# A nanobody against a helical surface of tetratricopeptide repeat protein 28

The surface this nanobody covers is built from helices of tetratricopeptide repeat protein 28 from Osteoglossocephalai. It mixes serines and a few charged side chains with hydrophobic ones, including valines, a methionine and a tryptophan. The target sequence may represent just one domain of the protein.

Target sequence: MKLDKSPFVVVSVIGQELLTASHQGASVVVLEAALKIGTCSLKLRGSVFSALSSAYWSLGNTEKSISYMQQDLEVAKTLGEQELDTCE

Starting nanobody: EVQLVESGGGLVQTGDSLRLSCAASGSTSGINYMAWFRQAPGKQRELVARVYIGDLTAYADFAKVRFTISRDTAKQTVYLQMSSLRPEDTAVYYCAVRKLLDSYWGQGTQVTVSS

Computed backbone of the complex, before any changes:
């Protein structure tokens, strides 16, 4: 993977790869760091929320898992009227 | 890359039930959720239901009572059980999966509900 994307994307991809490799504790730290970096893309922010929901579910933290799922659903509601949401 | 194959659509009568299936194959690691959408003639595509890991589910208002989404994680398959079907449920139903950066879509399966 070449680093030609925003810092948000790079950090988010690392977090997702950690989740896929079953390193859920590290994944939530990295994915939450991506949220602090921020993005103007609602679509990408929603994707990080859905990854965090999955990660916290695997860690047994159902309250945070449901909270992130709800945030992803709020993004989906907003995007349902506007299909594109990119900074560029 | 994820390939999605929908099945189970068809012509049914008002009041009937129908179960849609969607099998995901290819690079299925990293799927954040699976979903069903539908598109009726002349209308925008709309969410029907989503299912996240741990079987956490969300539904559109029109689907909350009559439709149930579920999945079989071992088979990477998502189902939509539709009951009490009405003519306004007539649409092409699309399976979708969401990964971090990308969404993948099936070609759709037609559901037609006659009065």
């Amino acid at each position: 993977m070449k680093l030609d994307k925003s810092p948000f994307v790079v950090v988010s991809v690392i977090g997702q790869e950690l989740l896929t490799a079953s390193h859920q504790g590290a994944s939530v730290v990295v994915l939450e760091a991506a949220l602090k970096i921020g993005t103007c893309s609602l679509k990408l922010r929603g994707s990080v929320f859905s990854a965090l929901s999955s990660a916290y579910w695997s860690l047994g933290n159902t309250e945070k898992s449901i909270s992130y799922m709800q945030q992803d659903l709020e993004v989906a509601k907003t995007l349902g009227e506007q299909e594109l949401d990119t900074c560029e | 890359e994820v390939q999605l194959v929908e099945s189970g659509g068809g012509l049914v009568q008002t009041g009937d039930s129908l179960r849609l299936s969607c099998a995901a194959s290819g690079s299925t690691s990293g799927i954040n959720y699976m979903a069903w959408f539908r598109q009726a003639p002349g209308k925008q595509r709309e969410l029907v239901a989503r299912v996240y890991i741990g079987d956490l589910t969300a539904y559109a208002d029109f689907a909350k009572v009559r439709f149930t989404i579920s999945r079989d994680t071992a088979k990477q398959t998502v189902y939509l059980q539709m009951s009490s079907l009405r003519p306004e449920d007539t649409a092409v139903y699309y399976c979708a999966v969401r990964k971090l950066l990308d969404s993948y879509w099936g070609q759709g399966t037609q559901v037609t509900v006659s009065s």

All structures and binding outcomes here are computed, and none has been checked by experiment. Residues are numbered sequentially along each chain, without an antibody numbering scheme.

At the start, the binder's CDR1 lies over target S50 and A51. CDR2 covers target S54, W57, M69, D72 and L73, while CDR3 reaches the region around target V13, Q16 and S47. Each variant is compared with the parent sequence, meaning the best design so far.

## 1. Variant S29T + Y52R

With S29T + Y52R, predicted affinity is far lower. In the parent sequence, binder S29 in CDR1 only grazes target T20, whereas Y52 in CDR2 rests against target S50 and M69 and hydrogen-bonds to D72. The variant cannot be placed reliably on the target. Losing the aromatic ring is a plausible cause, although the two edits are not separated.

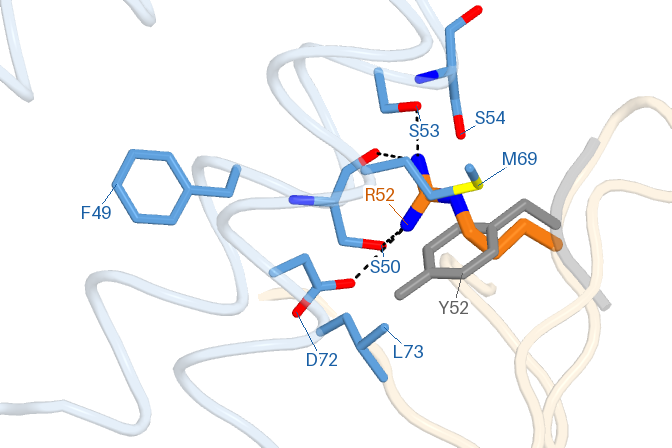
Y52R near target S50, M69 and D72, with the old side chain gray, the new one orange and target residues blue. The close-ups each come from a single predicted structure, whose polar contacts are dashed; only those that persist from model to model count as bonds in the text.

## 2. Variant S29N + G54I

S29N + G54I gives lower predicted affinity. Binder N29 makes no lasting contact. In CDR2, isoleucine replaces a glycine that just brushed target W57, and it presses against target S54 and W57. Binder L101 also gains target V9, but N32 loses its packing with target S50 and A51, and I53 leaves target S54. The added bulk may displace its neighbours.

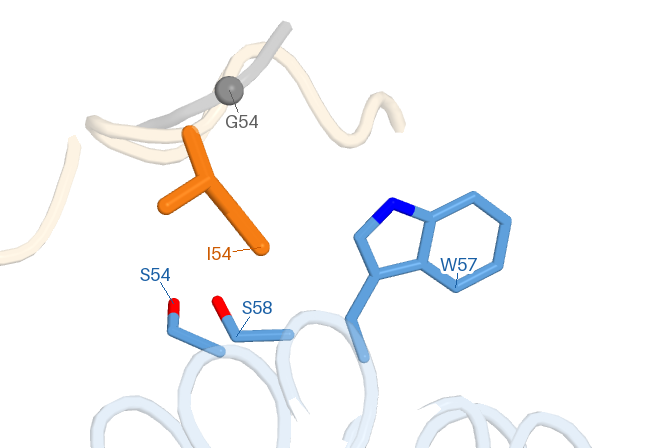
G54I near target S54, W57 and S58, with the old binder laid onto the new pose.

## 3. Variant L100T

Predicted affinity is lower for L100T. Binder L100 in CDR3 nestles among target S12, V13, Q16, S47 and V48, and its backbone hydrogen-bonds to S47. With threonine, the model finds no dependable binding arrangement. Any residue retains a backbone, so the likely problem is a side chain too short and polar for this partly hydrophobic patch.

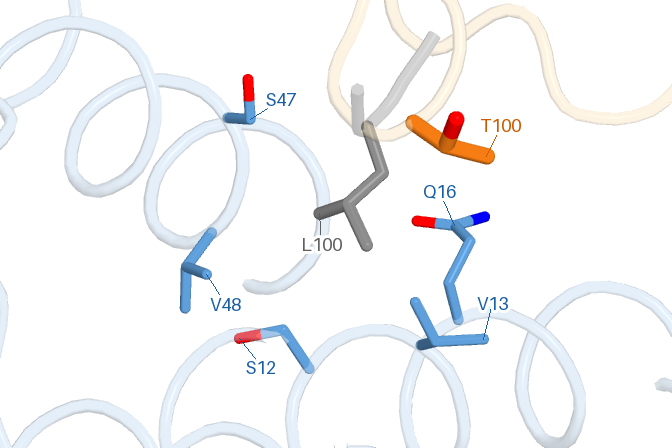
L100T among target S12, V13, Q16, S47 and V48.

## 4. Variant Y33S + R98K

For Y33S + R98K, predicted affinity is lower. Binder position 33 in CDR1 trades packing against target S50 for a hydrogen bond to it. In CDR3, R98 had a hydrogen bond to target S47 and lay against the similarly charged K43; K98 instead forms a salt bridge with target D72.

Binder N32 moves its hydrogen bonding from target S50 to Q16 and S54. Binder L101 gains target V9, while L100 loses target S12 and V13. The new polar contacts apparently do not repay the lost packing.

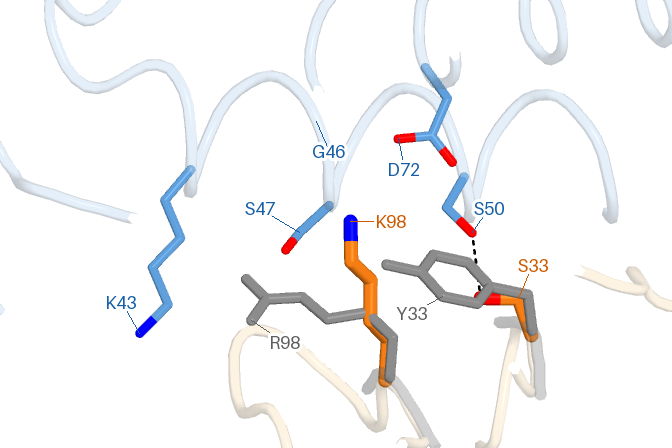
R98K and Y33S with target K43, S47, S50 and D72.

## 5. Variant R50E

R50E leaves predicted affinity lower. Binder R50 in CDR2 forms a salt bridge with target D72 and leans on L73. Glutamate would bring a negative charge toward that aspartate, and the modelled docking becomes uncertain. Repulsion and the loss of the bridge are both reasonable explanations.

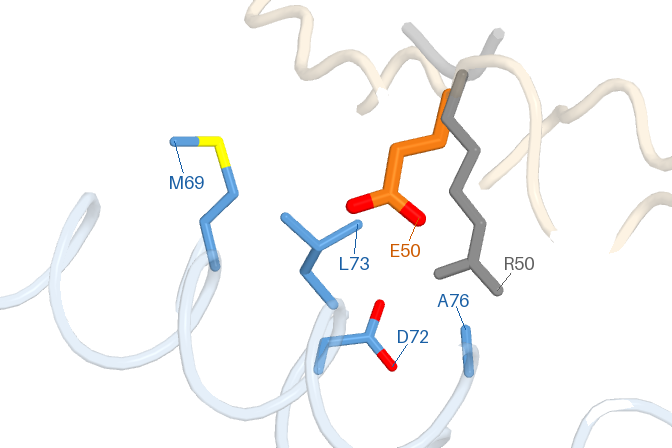
R50E near target M69, D72, L73 and A76.

## 6. Variant Y33R + L100Q

Combining Y33R + L100Q results in lower predicted affinity. Binder Y33 touched target S50 and L100 occupied the patch around target V13 and V48, but no trustworthy complex emerges for the variant. Glutamine, like threonine, puts a polar group where leucine offered hydrocarbon. That fits variant 3, though the arginine may also contribute.

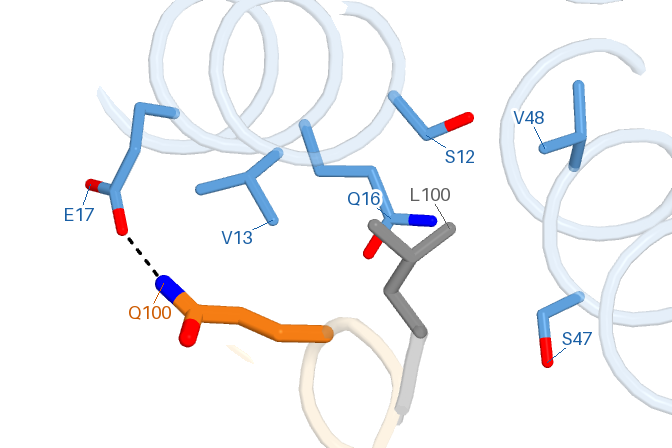
L100Q near target S12, V13, Q16, S47 and V48.

## 7. Variant Y52D

With Y52D, predicted affinity is lower, and the binder's position is unresolved. Aspartate is too small to reproduce the tyrosine's coverage of target S50 and M69. It also replaces a hydrogen-bond donor to target D72 with a like charge, so both shape and electrostatics probably count against it.

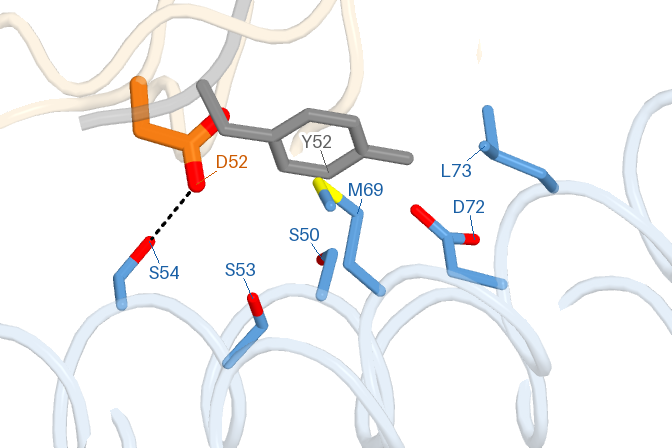
Y52D near target S50, M69 and D72.

## 8. Variant N32S + G54A

Predicted affinity is probably lower for N32S + G54A. Binder S32 still touches target S50 but lacks the asparagine's hydrogen bond to it and its contact with A51. Binder A54 now meets target W57 and M69.

The binder shifts: its Y52 gains packing with target D72 but leaves S50, its I53 leaves target S54, and its L56 leaves target W57. As in variant 2, enlarging the glycine accompanies losses nearby, though neither variant tests that edit alone.

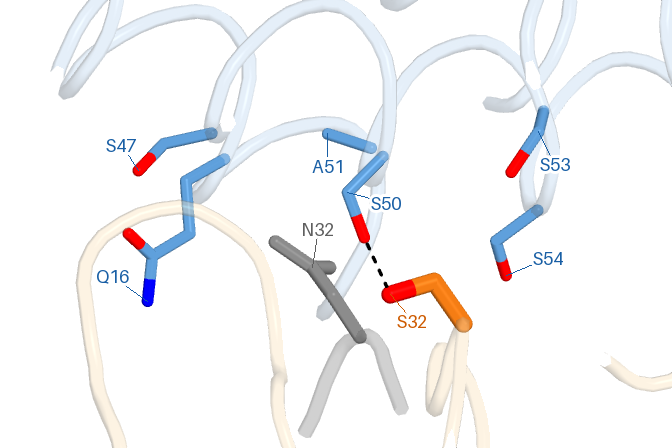
N32S near target Q16, S50, A51 and S54.

## 9. Variant S29K + R50I

S29K + R50I has lower predicted affinity, and its docking is too uncertain to assign contacts. Binder S29 had only a glancing contact with target T20. Isoleucine at binder position 50 could suit target L73, but it cannot form a salt bridge with D72. Alongside R50E, this suggests that the positive charge matters, with the caveat that S29K is also present.

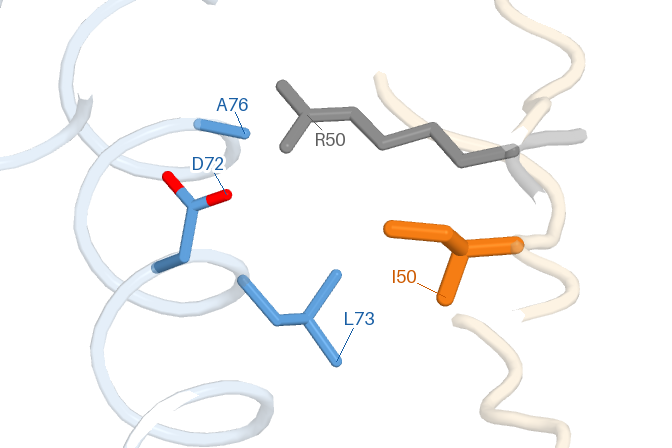
R50I near target D72, L73 and A76.

## 10. Variant Y52F

For Y52F, predicted affinity is lower. Phenylalanine keeps the ring that lay against target S50 and M69 and removes only the hydroxyl, yet the model no longer settles on a convincing complex. This points to the hydrogen bond with target D72 as an important part of what tyrosine supplies.

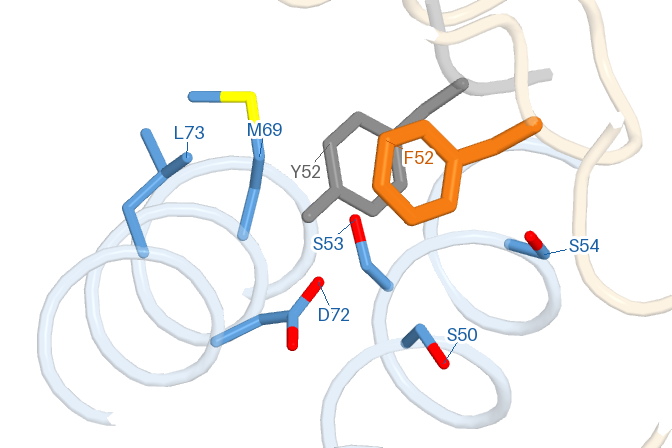
Y52F near target S50, M69 and D72.

## 11. Variant L56Y + L101I

With L56Y + L101I, predicted affinity is higher, and this becomes the parent sequence. In CDR2, binder Y56 keeps the leucine's contacts with target W57 and M69 and extends to I66. A broad ring plausibly covers this hydrophobic surface more fully. In CDR3, I101 sits against target V13, where leucine only skimmed V9, V13 and L44.

Binder N32 exchanges its hydrogen bond to target S50 for bonds to Q16 and S54, and binder Y52 adds packing against target D72. The gain cannot be assigned to either edit alone.

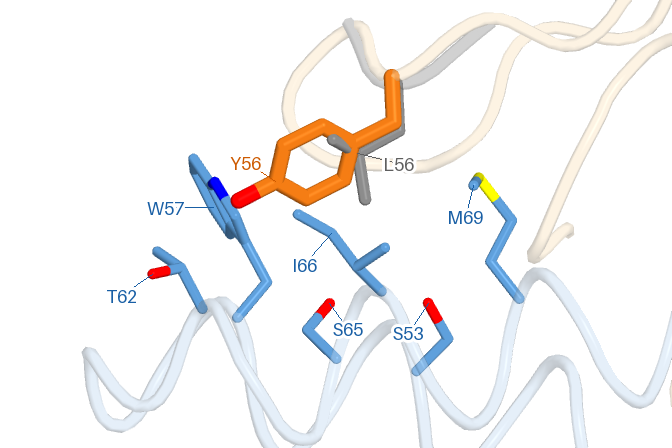
L56Y near target W57, S65, I66 and M69.

## 12. Variant I53V + L100I

I53V + L100I gives higher predicted affinity, and both edits are carried forward. Binder V53 in CDR2 retains the contacts with target S54 and W57. Binder I100 keeps target S12, Q16, S47 and V48, along with the backbone hydrogen bond, but lets go of V13. Unlike threonine or glutamine, isoleucine preserves the leucine's size and hydrophobicity.

The edited residues gain no partners, so their own contacts do not explain the improvement. It may come from a small adjustment in fit: binder Y56 now touches and hydrogen-bonds to target S65, although Y52 loses target S50.

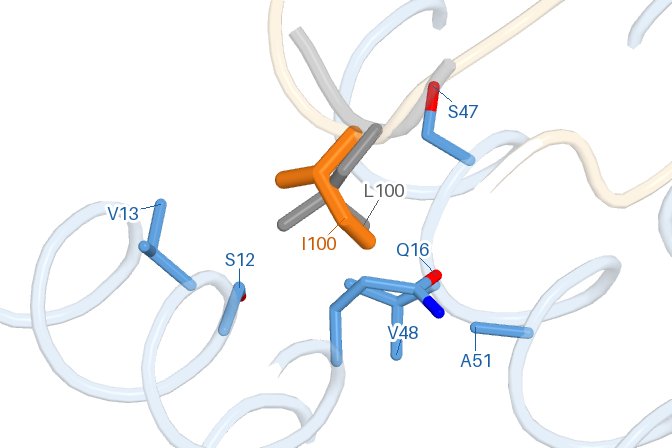
L100I among target S12, V13, Q16, S47 and V48.

## 13. Variant N32R

Predicted affinity is far lower with N32R. In the parent sequence, binder N32 hydrogen-bonds to target Q16 and S54 while lying against S50 and A51. With arginine, no credible docking is found. A compact amide can donate and accept hydrogen bonds close to the helices, whereas the long, charged side chain probably cannot fit the same space.

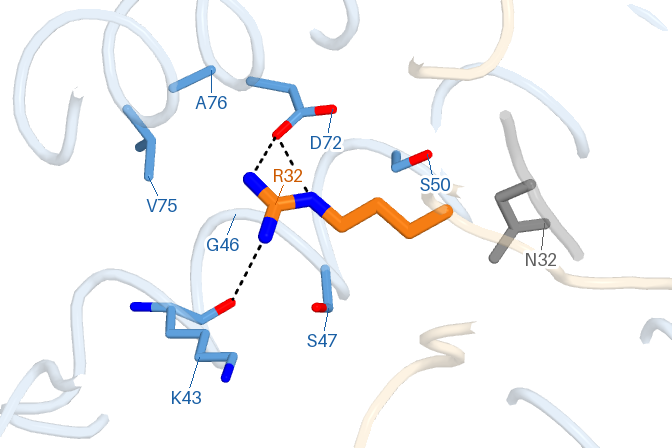
N32R with target K43, S47, S50 and D72.

## 14. Variant Y33K

For Y33K, predicted affinity is higher, making this the new parent sequence. Lysine keeps the tyrosine's contact with target S50 and also reaches D72, forming a salt bridge. Binder Y52 regains target S50, while R98 loses a hydrogen bond to the backbone of target K43.

This single edit supports placing another positive charge near target D72 while preserving the packing. Serine at this position could not supply that charge. Arginine could, but it was tried only with L100Q, so its own effect is unknown.

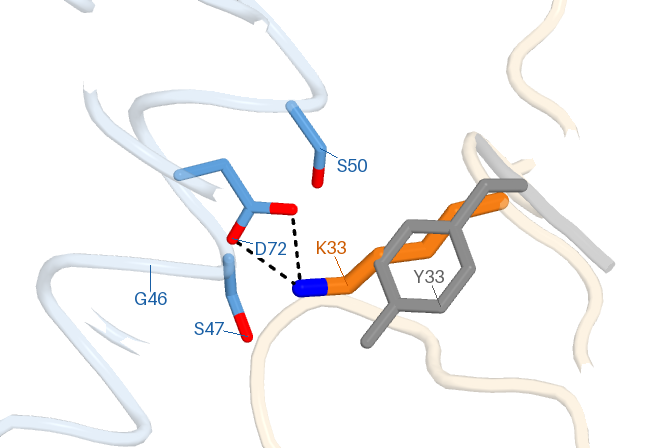
Y33K near target G46, S47, S50 and D72.

## 15. Variant Y56L + R98G

Y56L + R98G makes predicted affinity far lower. Binder L56 still contacts target I66 and M69 but loses W57 and S65, including the hydrogen bond. Binder G98 gives up the arginine's contacts with target K43 and S47, and I100 picks up target A51. The reduced coverage at position 56 is a plausible cost, and glycine may also loosen CDR3.

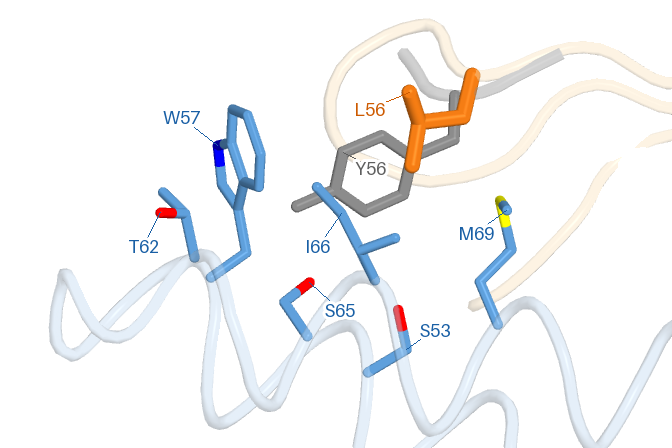
Y56L near target W57, S65, I66 and M69.

## 16. Variant R98Y + I101L

With R98Y + I101L, predicted affinity is higher, and the parent sequence takes both edits. Binder Y98 has no persistent target contact, so the hydrogen bond to target S47 disappears, but so does the positive charge beside target K43. Binder L101, restored to its starting identity, now contacts target V9 as well as V13. Binder Y56 loses target W57.

Relief of repulsion and better valine packing may both help. Glycine also removed the charge in variant 15, so charge removal does not guarantee a gain.

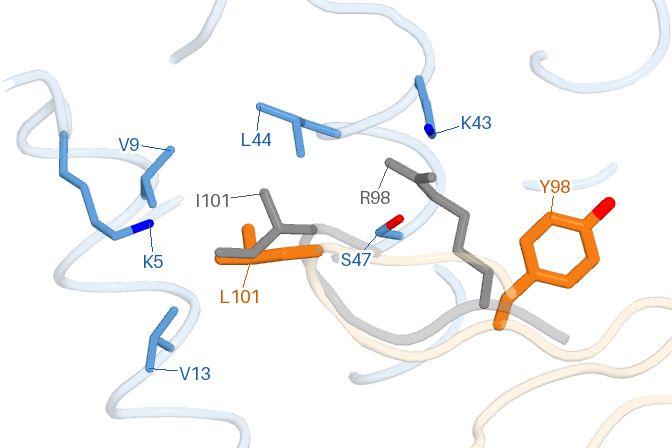
I101L and R98Y with target V9, V13, K43 and S47.

## 17. Variant Y52E

Predicted affinity is far lower for Y52E, and the parent sequence is retained. Binder Y52 lies against target S50, M69, D72 and L73 and hydrogen-bonds to D72. Glutamate removes the ring and would bring negative charge toward the aspartate, and the variant has no reliable placement. The result echoes Y52D despite the longer side chain.

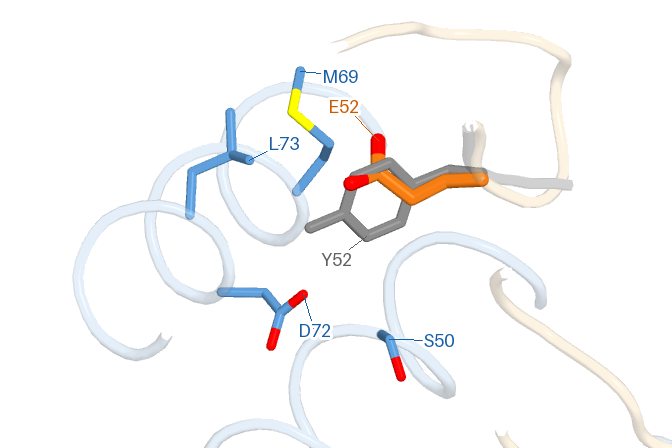
Y52E near target S50, M69, D72 and L73, with the variant laid onto the earlier design's pose.

## The resulting design and what the target wants

The best design overall is variant 16, which differs from the start by Y33K + I53V + L56Y + R98Y + L100I. Its predicted affinity is far higher than the starting nanobody's, and its interface is modelled with confidence.

Final sequence: EVQLVESGGGLVQTGDSLRLSCAASGSTSGINKMAWFRQAPGKQRELVARVYVGDYTAYADFAKVRFTISRDTAKQTVYLQMSSLRPEDTAVYYCAVYKILDSYWGQGTQVTVSS

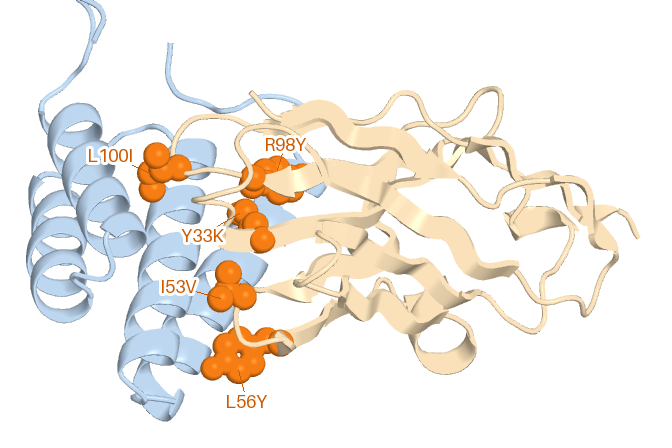
The whole final complex, with the target pale blue, the binder pale orange and side chains that differ from the start as orange spheres.

The predictions favor surrounding target D72 with complementary groups: salt bridges from binder R50 and K33, and a hydrogen bond from binder Y52. That tyrosine seems to need its hydroxyl as well as a ring to cover target S50, M69 and L73. At binder position 32, a compact asparagine suits the space between target Q16 and S54.

On either side, the predictions favor well-fitted hydrophobic packing. Binder Y56 covers target I66 and M69 while hydrogen-bonding to S65, V53 meets target S54 and W57, and A58 touches target L73. In CDR3, position 100 suits isoleucine or leucine against target S12, Q16, S47 and V48, with a backbone hydrogen bond to S47. Binder L101 covers target V9 and V13.

The predictions argue against acidic residues at binder positions 50 and 52, polar residues at 100, and arginine at 32. Evidence from paired edits also suggests, less firmly, keeping glycine at binder position 54 and avoiding both glycine and positive charge at position 98, near target K43.